Student: A methionine on one of the target's helices catches my eye, because the binder lays both a proline and an isoleucine against it. The target is the bacterial ribonuclease VapC, and the binder is an 88-residue miniprotein.

Target sequence: MIVLATNVISEMMRSEPHPAVLAWVAAQPRTTLYTTSINRAEILYGVAALPPGRRRDSFHTVVTAIFSEDFAGRVLPFGDAAAEHYARIVTTRRAAGTPIEGFDALIAATTVAEGFRIATRDVGGFAGCGLEVIDPWHAPAA

Starting binder: SKRRRELKRLRERLKEIIRTSPEFKDYEIRVGDIKEDEEFFTLYVVHEGKRRKIEGIVDIAYAPEEIVRSYIKELIKERFAEGGEDEE

Structure prediction before any mutation:
């Protein structure tokens, strides 16, 4: 089971996505891919920040389809089970002199609470959180 | 040009995704030509005697087939929920 972080999901929505990312995602069974409500919020914010118009509305439809169909039943909420993991992750990273971004800490805690791995381009952003981190840009194709 | 060839390939890709997807079998769907300076592709959809012109963002035509399929499904759902008719 693997949580796809925001940059992986966003890459699949771009013109000419990176071939390594496409190949890696295609190699995963669909039912093993998750994301979080925090990642959904980040993607929804990115669309809402676009200039009003047809392009923004079209991307909103893309995001709606992704979360209602491709991640149906696999969008993890930040819940009580993740709260202690959040506290541990934030304090551990602060003590190491490498503070974690607030939203990343919520994503990491949610992912750890499920015992899942995370796929992200930002390997350093999730280092030392008690997670196996996969970088689809540099992962084996199959 | 390279861009024109890419858009023709994307149009054929959209056609193949639609043709091979069971969820669209009860729909008559035609994919319009994609012009070099357009941000949107066009679908001309007929279902139960209703005709709709539907526009989608060209960027998504590059996405994995499952995402493209889900997007087209959502476009159709939204357009038929709005009502009205467009002619091709």
């Amino acid at each position: 089971m693997i949580v796809l972080a925001t940059n992986v999901i966003s890459e699949m929505m771009r013109s000419e996505p990176h071939p390594a990312v496409l190949a890696w995602v295609a190699a995963q069974p669909r039912t093993t891919l998750y994301t979080t409500s925090i990642n959904r919020a980040e993607i929804l914010y990115g669309v809402a920040a676009l200039p009003p118009g047809r392009r923004r509305d079209s991307f909103h439809t893309v995001v709606t389809a992704i979360f209602s169909e491709d991640f149906a039943g696999r969008v993890l909420p930040f819940g009580d089970a993740a709260a202690e993991h959040y506290a541990r992750i934030v304090t551990t990273r602060r003590a190491a002199g490498t503070p974690i971004e607030g939203f990343d800490a919520l994503i990491a805690a949610t992912t750890v609470a499920e015992g899942f791995r995370i796929a992200t381009r930002d390997v350093g952003g999730f280092a030392g959180c008690g997670l196996e981190v996969i970088d689809p840009w540099h992962a084996p194709a199959a | 040009s390279k861009r024109r060839r890419e858009l023709k390939r994307l149009r054929e890709r959209l056609k193949e995704i639609i043709r091979t997807s069971p969820e669209f079998k009860d729909y008559e769907i035609r994919v319009g030509d994609i012009k070099e300076d357009e941000e949107f592709f066009t679908l001309y959809v007929v279902h139960e005697g209703k005709r709709r012109k539907i526009e989608g963002i060209v960027d998504i035509a590059y996405a994995p087939e499952e995402i493209v399929r889900s997007y087209i499904k959502e476009l159709i759902k939204e357009r038929f929920a709005e009502g009205g008719e467009d002619e091709e």

How should I read this site?

Tutor: That methionine is the target's Met12. Nearby, a target helical stretch runs from Arg54 to Phe71, mixing greasy and charged side chains, and a loop carries Arg14 to Pro17. All structures and binding outcomes here come from a prediction model, with nothing measured in an assay. We compare each design with the working design, the best one up to that point.

Student: What happens with phenylalanine in place of both Glu66 and Ile67, in the binder's third helix?

Tutor: The pair is predicted to stabilize the complex, so it enters the working design. Glu66 only grazes the target's Asp70, whereas Phe66 lies against Arg30 and Asp70. Phe67 keeps the isoleucine's contacts with target Met12 and Ile66 and adds Asp70. The rings probably cover more surface, and removing an acid near Asp70 may help, but neither mutation can be credited alone.

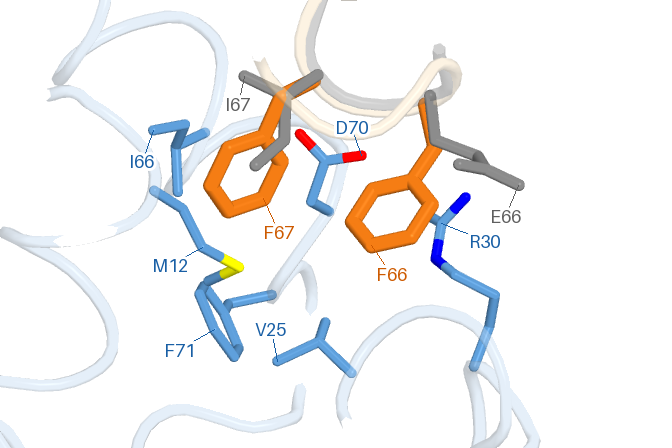
Phenylalanines in place of Glu66 and Ile67 near target Met12, Arg30, Ile66 and Asp70, with old side chains gray, new ones orange and target residues blue. These views use one predicted model apiece and draw its polar contacts as dashes; the text follows the consensus of the predictions, so the two can differ.

Student: And arginine in place of Ser70, on the same helix?

Tutor: Predicted binding is greatly reduced. The serine sits against target Ala65 and Glu69 and hydrogen-bonds to Asp70. Arginine forms salt bridges with both acids and reaches Val62, but the binder shifts. It picks up contacts elsewhere, while its Ile57 loses target Ser58 and Phe59. I infer that the long side chain cannot fit without disturbing the pose, however well the charges match.

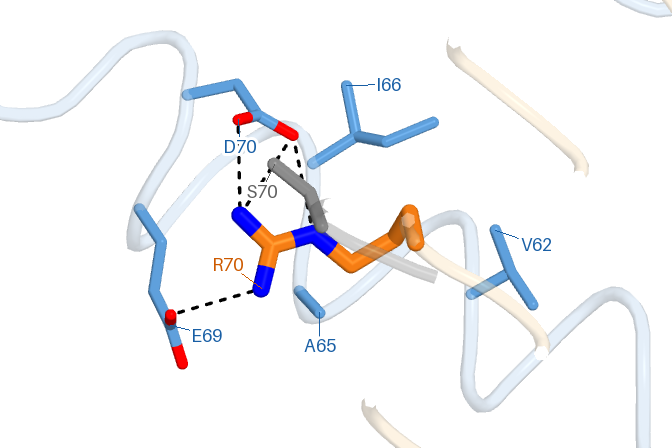
Arginine in place of Ser70, with target Val62, Ala65, Glu69 and Asp70.

Student: What about arginines in place of Ile57, in the third strand, and Glu74, in the third helix?

Tutor: That design is predicted to bind far more weakly. Ile57 normally rests on target Arg55, Ser58 and Phe59, and Glu74 on Thr61, Thr64 and Ala65. The model cannot place the variant reliably, so there are no new contacts to read. A positive charge beside the target's Arg55 could be unwelcome, though either mutation might be responsible.

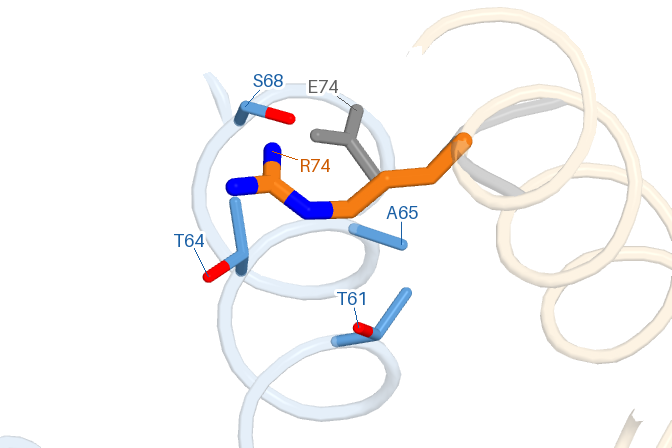
Arginine in place of Glu74, laid onto the earlier design's pose, with target Thr61, Thr64 and Ala65.

Student: Suppose we have tyrosine in place of the binder's Phe67.

Tutor: It is predicted to destabilize the complex severely. Phe67 nestles against target Met12, Ile66 and Asp70, and with tyrosine the binding pose becomes uncertain. The only addition is a hydroxyl, which suggests that this largely greasy spot lacks either room or a hydrogen-bond partner for it.

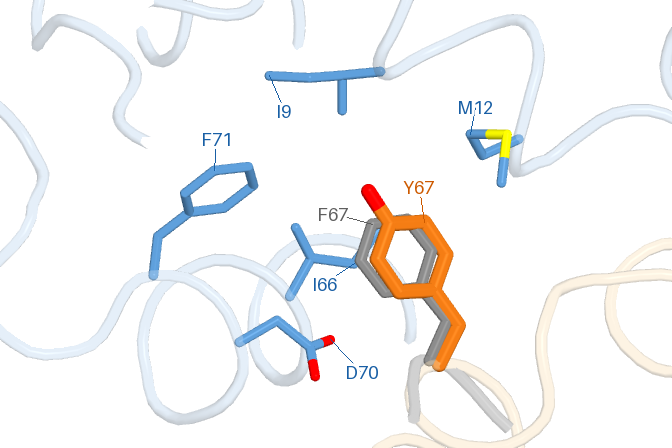
Tyrosine in place of Phe67, with target Met12, Ile66, Asp70 and Phe71.

Student: How does the binder fare with alanine in place of Ser70 and arginine in place of Lys73?

Tutor: Predicted binding drops sharply, and no dependable pose emerges. Alanine cannot make the serine's hydrogen bond to target Asp70. Arginine keeps the charge that lets Lys73 pair with target Glu69, but presents it in a different shape. The missing hydroxyl is a plausible cause, although this design does not separate the two.

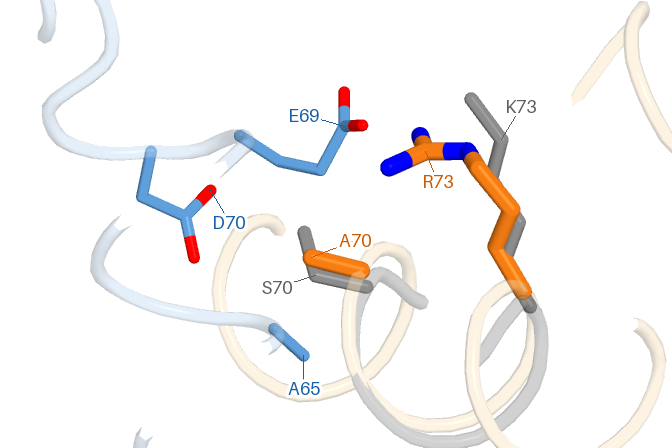
Alanine in place of Ser70 and arginine in place of Lys73, with target Ala65, Glu69 and Asp70.

Student: Staying on the third helix, what of arginine in place of Tyr71 with tryptophan in place of Glu74?

Tutor: Together they are predicted to destabilize the complex greatly. Tyr71 covers target Thr61 and Val62, next to where Glu74 meets Thr61, Thr64 and Ala65. The variant has no trustworthy placement, so I can only suggest that a charge over the valine, or a bulky ring beside it, suits this surface poorly.

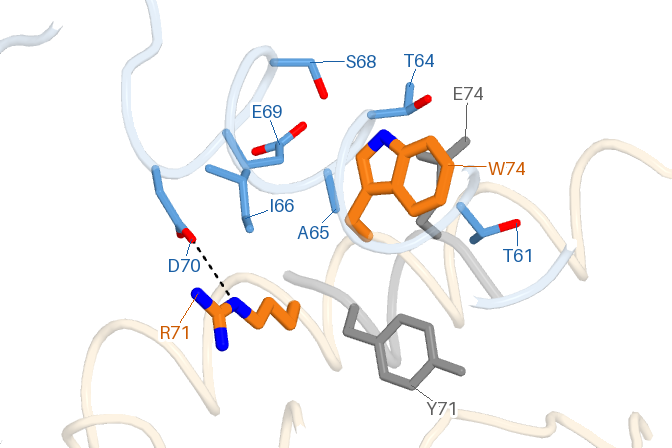
Arginine in place of Tyr71 and tryptophan in place of Glu74, with target Thr61, Thr64 and Ala65.

Student: In the binder's second strand, what does tryptophan in place of Phe40 do?

Tutor: The binder is predicted to bind more weakly. Phe40 leans on target Arg54, and tryptophan keeps that contact while extending to Arg55 and Ser58. The contacts do not explain the loss, but they show that touching more residues need not help.

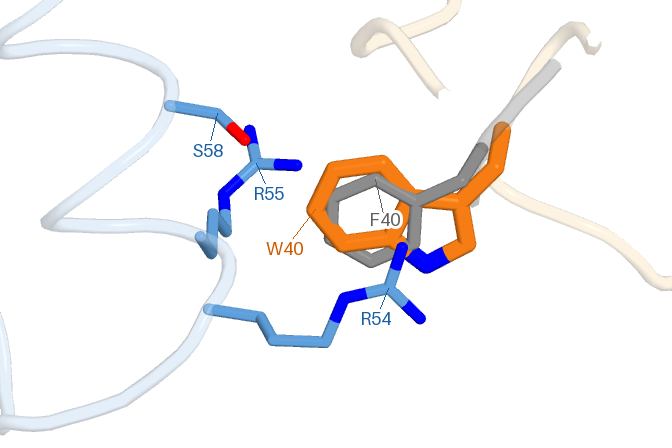
Tryptophan in place of Phe40, with target Arg54, Arg55 and Ser58.

Student: And phenylalanine in place of Pro64, in the loop before the third helix?

Tutor: Predicted binding is much reduced, with the binder's position left unresolved. Pro64 tucks against target Met12 and Leu22. Proline is compact and restricts the backbone, so phenylalanine may crowd that patch, loosen the loop, or both.

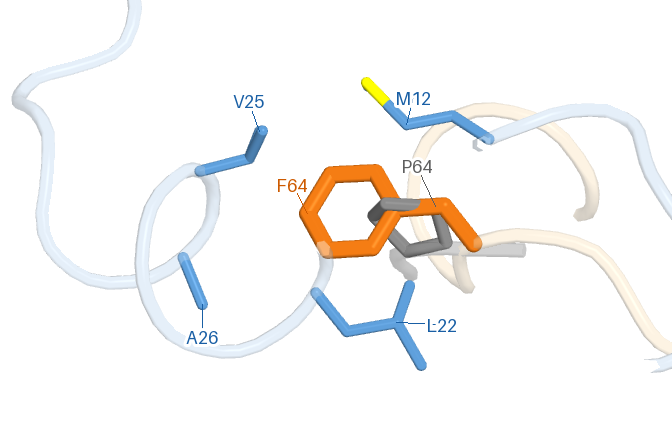
Phenylalanine in place of Pro64, with target Met12, Leu22 and Val25.

Student: What if methionine in place of Glu39, in a binder loop, accompanies alanine in place of Ser70?

Tutor: This combination is predicted to bind far more weakly, again without a reliable pose. Glu39 makes only glancing contact with target Arg55, while Ser70 supplies the hydrogen bond to Asp70. Both designs containing Ala70 fare badly, which casts suspicion on losing the hydroxyl, but each carries a second mutation.

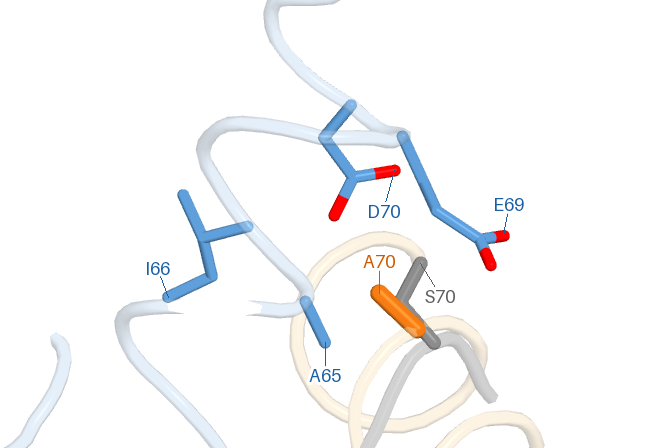
Alanine in place of Ser70, with target Ala65, Glu69 and Asp70.

Student: How about isoleucine in place of Val31, in the first strand, and glutamate in place of Asp59, in the second helix?

Tutor: Predicted binding is essentially unchanged, and the working design stays as it is. Neither residue at binder position 31 has lasting contact with the target. Glu59 preserves the aspartate's salt bridge to target Arg55 and its contacts with Ser15 and Phe59, and also reaches Arg14. Either acid seems able to serve here.

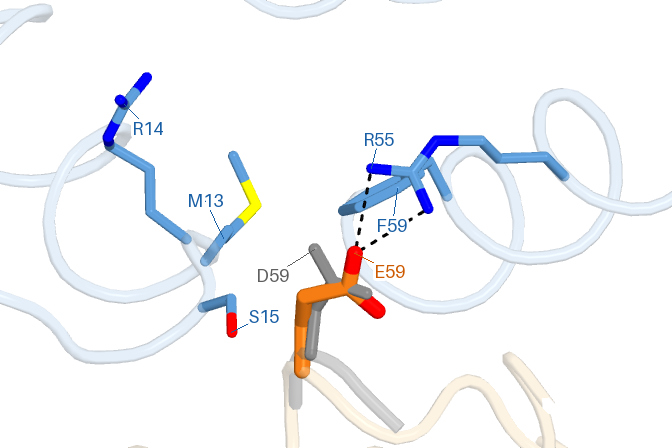
Glutamate in place of Asp59, with target Arg14, Ser15, Arg55 and Phe59.

Student: What comes of tyrosine in place of Glu6, in the first helix?

Tutor: That mutation is predicted to destabilize the complex. Glu6 sits near the like-charged Glu16 of the target. Tyrosine removes that pairing, touches Ser15 and Glu16, and hydrogen-bonds to the Ser15 backbone. However, the binder's Tyr62 loses its own contact with Ser15, so the new ring may disturb an existing fit.

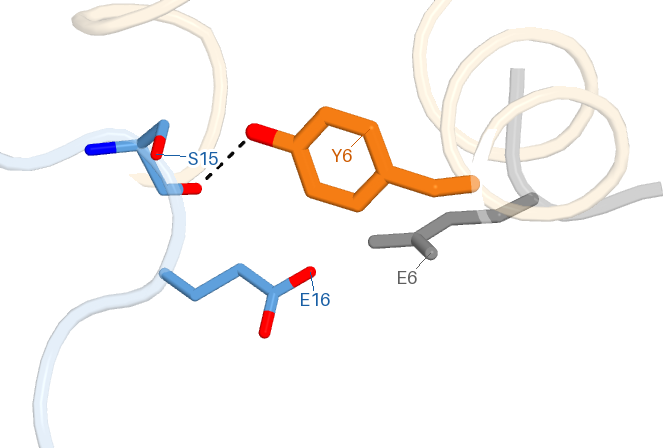
Tyrosine in place of Glu6, with target Ser15 and Glu16.

Student: And the binder with methionine in place of Tyr71 and leucine in place of Glu74?

Tutor: It is predicted to bind more weakly. Where Tyr71 covers target Thr61 and Val62, methionine just brushes Val62 and Ala65. Leu74 retains Thr64 and Ala65 but misses Thr61, and the binder's Glu78 also loses its contact and hydrogen bond with Thr61. Uncovering that threonine may be the cost, though I cannot divide it between the mutations.

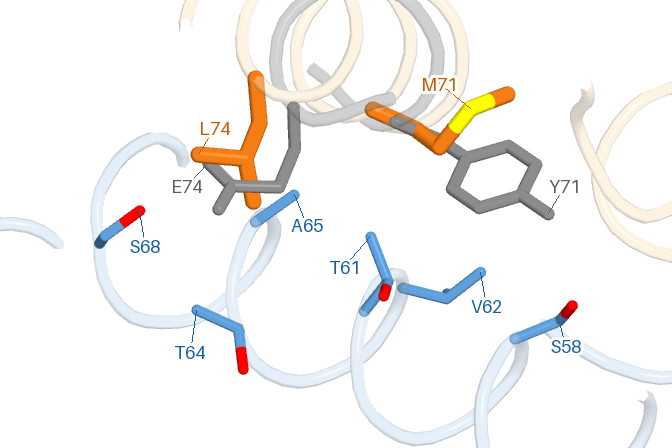
Methionine in place of Tyr71 and leucine in place of Glu74, with target Thr61, Val62, Thr64 and Ala65.

Student: What about methionine in place of Glu74, by itself?

Tutor: Predicted binding is improved, and Met74 joins the working design. It meets target Thr61, Thr64 and Ala65 just as the glutamate does, and the binder's Phe67 now reaches target Phe71. A flexible, uncharged chain probably suits those small residues better than an acid. Glu78 loses its hydrogen bond to Thr61 here too, so that bond appears dispensable.

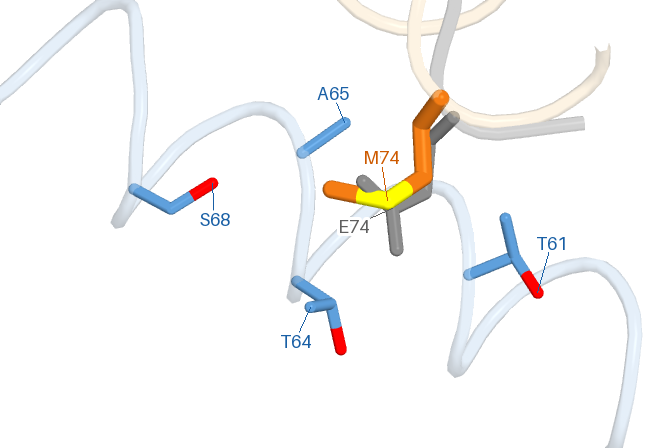
Methionine in place of Glu74, with target Thr61, Thr64 and Ala65.

Student: Next door, what does valine in place of Lys73 do?

Tutor: The complex is predicted to be strongly destabilized. Lys73 lies along target Glu69 and forms a salt bridge with it, while valine makes no persistent contact. Losing the charge and reach is the likely cause, and valine's branched shape is also less comfortable in a helix.

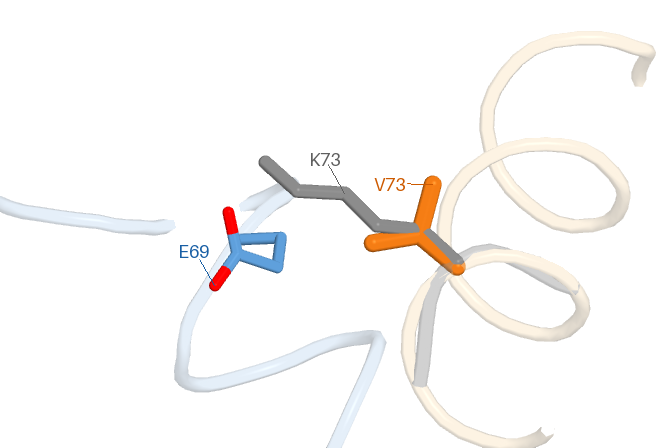
Valine in place of Lys73, with target Glu69.

Student: And leucine in place of the binder's Phe66?

Tutor: Predicted binding falls steeply, and the model settles on no convincing pose. In the working design, Phe66 spans target Val25, Arg30 and Asp70. Leucine is also hydrophobic, so the ring's breadth or its flat face beside the arginine probably matters.

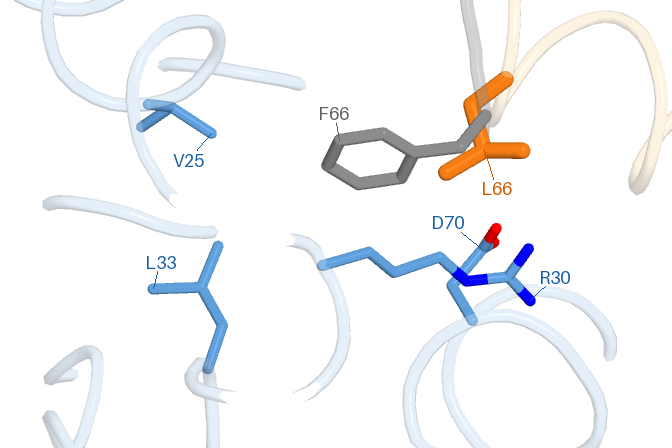
Leucine in place of Phe66, with target Val25, Arg30 and Asp70.

Student: What happens with valine in place of Gly56, in the third strand, and arginine in place of Glu78, in the third helix?

Tutor: The design is predicted to bind more tightly, and both mutations are kept. Glu78 by now scarcely reaches target Thr61, whereas Arg78 hydrogen-bonds to it. The binder's Lys73 stops lying along Glu69 but keeps the salt bridge. Position 56 has no stable target contact before or after, though valine generally favors a strand more than glycine does. Either mutation could account for the gain.

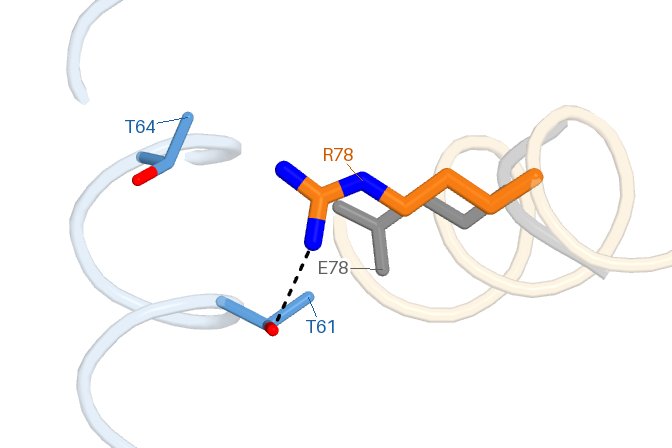
Arginine in place of Glu78, with target Thr61 and Thr64.

Student: Which design comes out best overall?

Tutor: That one, carrying Val56, Phe66, Phe67, Met74 and Arg78. It is predicted to bind far more tightly than the starting binder, and its interface is modelled with confidence.

Final binder: SKRRRELKRLRERLKEIIRTSPEFKDYEIRVGDIKEDEEFFTLYVVHEGKRRKIEVIVDIAYAPEFFVRSYIKMLIKRRFAEGGEDEE

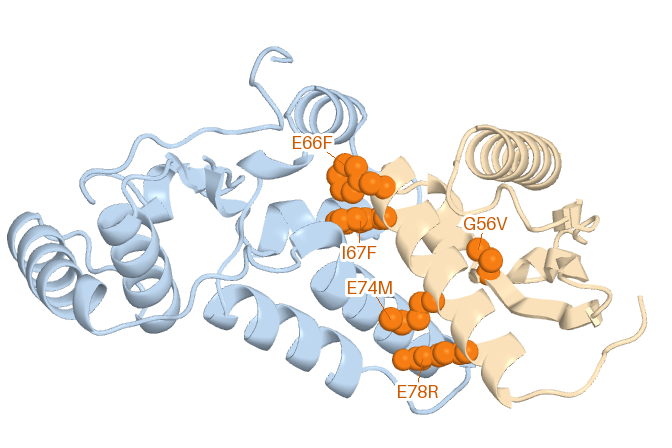
The whole final complex, with the target pale blue, the binder pale orange and side chains that differ from the start as orange spheres.

Student: So what does this target want from a binder?

Tutor: The predictions favor an interface carried largely by the binder's third helix and the loop before it. They favor compact Pro64 and hydroxyl-free Phe67 over the target's Met12 patch, with aromatic Phe66 beside Val25 and Arg30. Small, polar Ser70 suits target Asp70, and long, positive Lys73 suits Glu69. Around target Thr61, the preferred set is aromatic Tyr71, flexible Met74 and hydrogen-bonding Arg78, though Arg78 appears only together with Val56. Further along, the best design retains Phe40 and Glu55 against target Arg54, Ile57 against Phe59, and an acid at binder position 59 for Arg55.

The predictions argue against extra bulk at binder positions 40, 64 and 70, tyrosine at 6 or 67, leucine at 66 and valine at 73. A new salt bridge or hydrogen bond is worth little here if it costs the fit of the surrounding residues.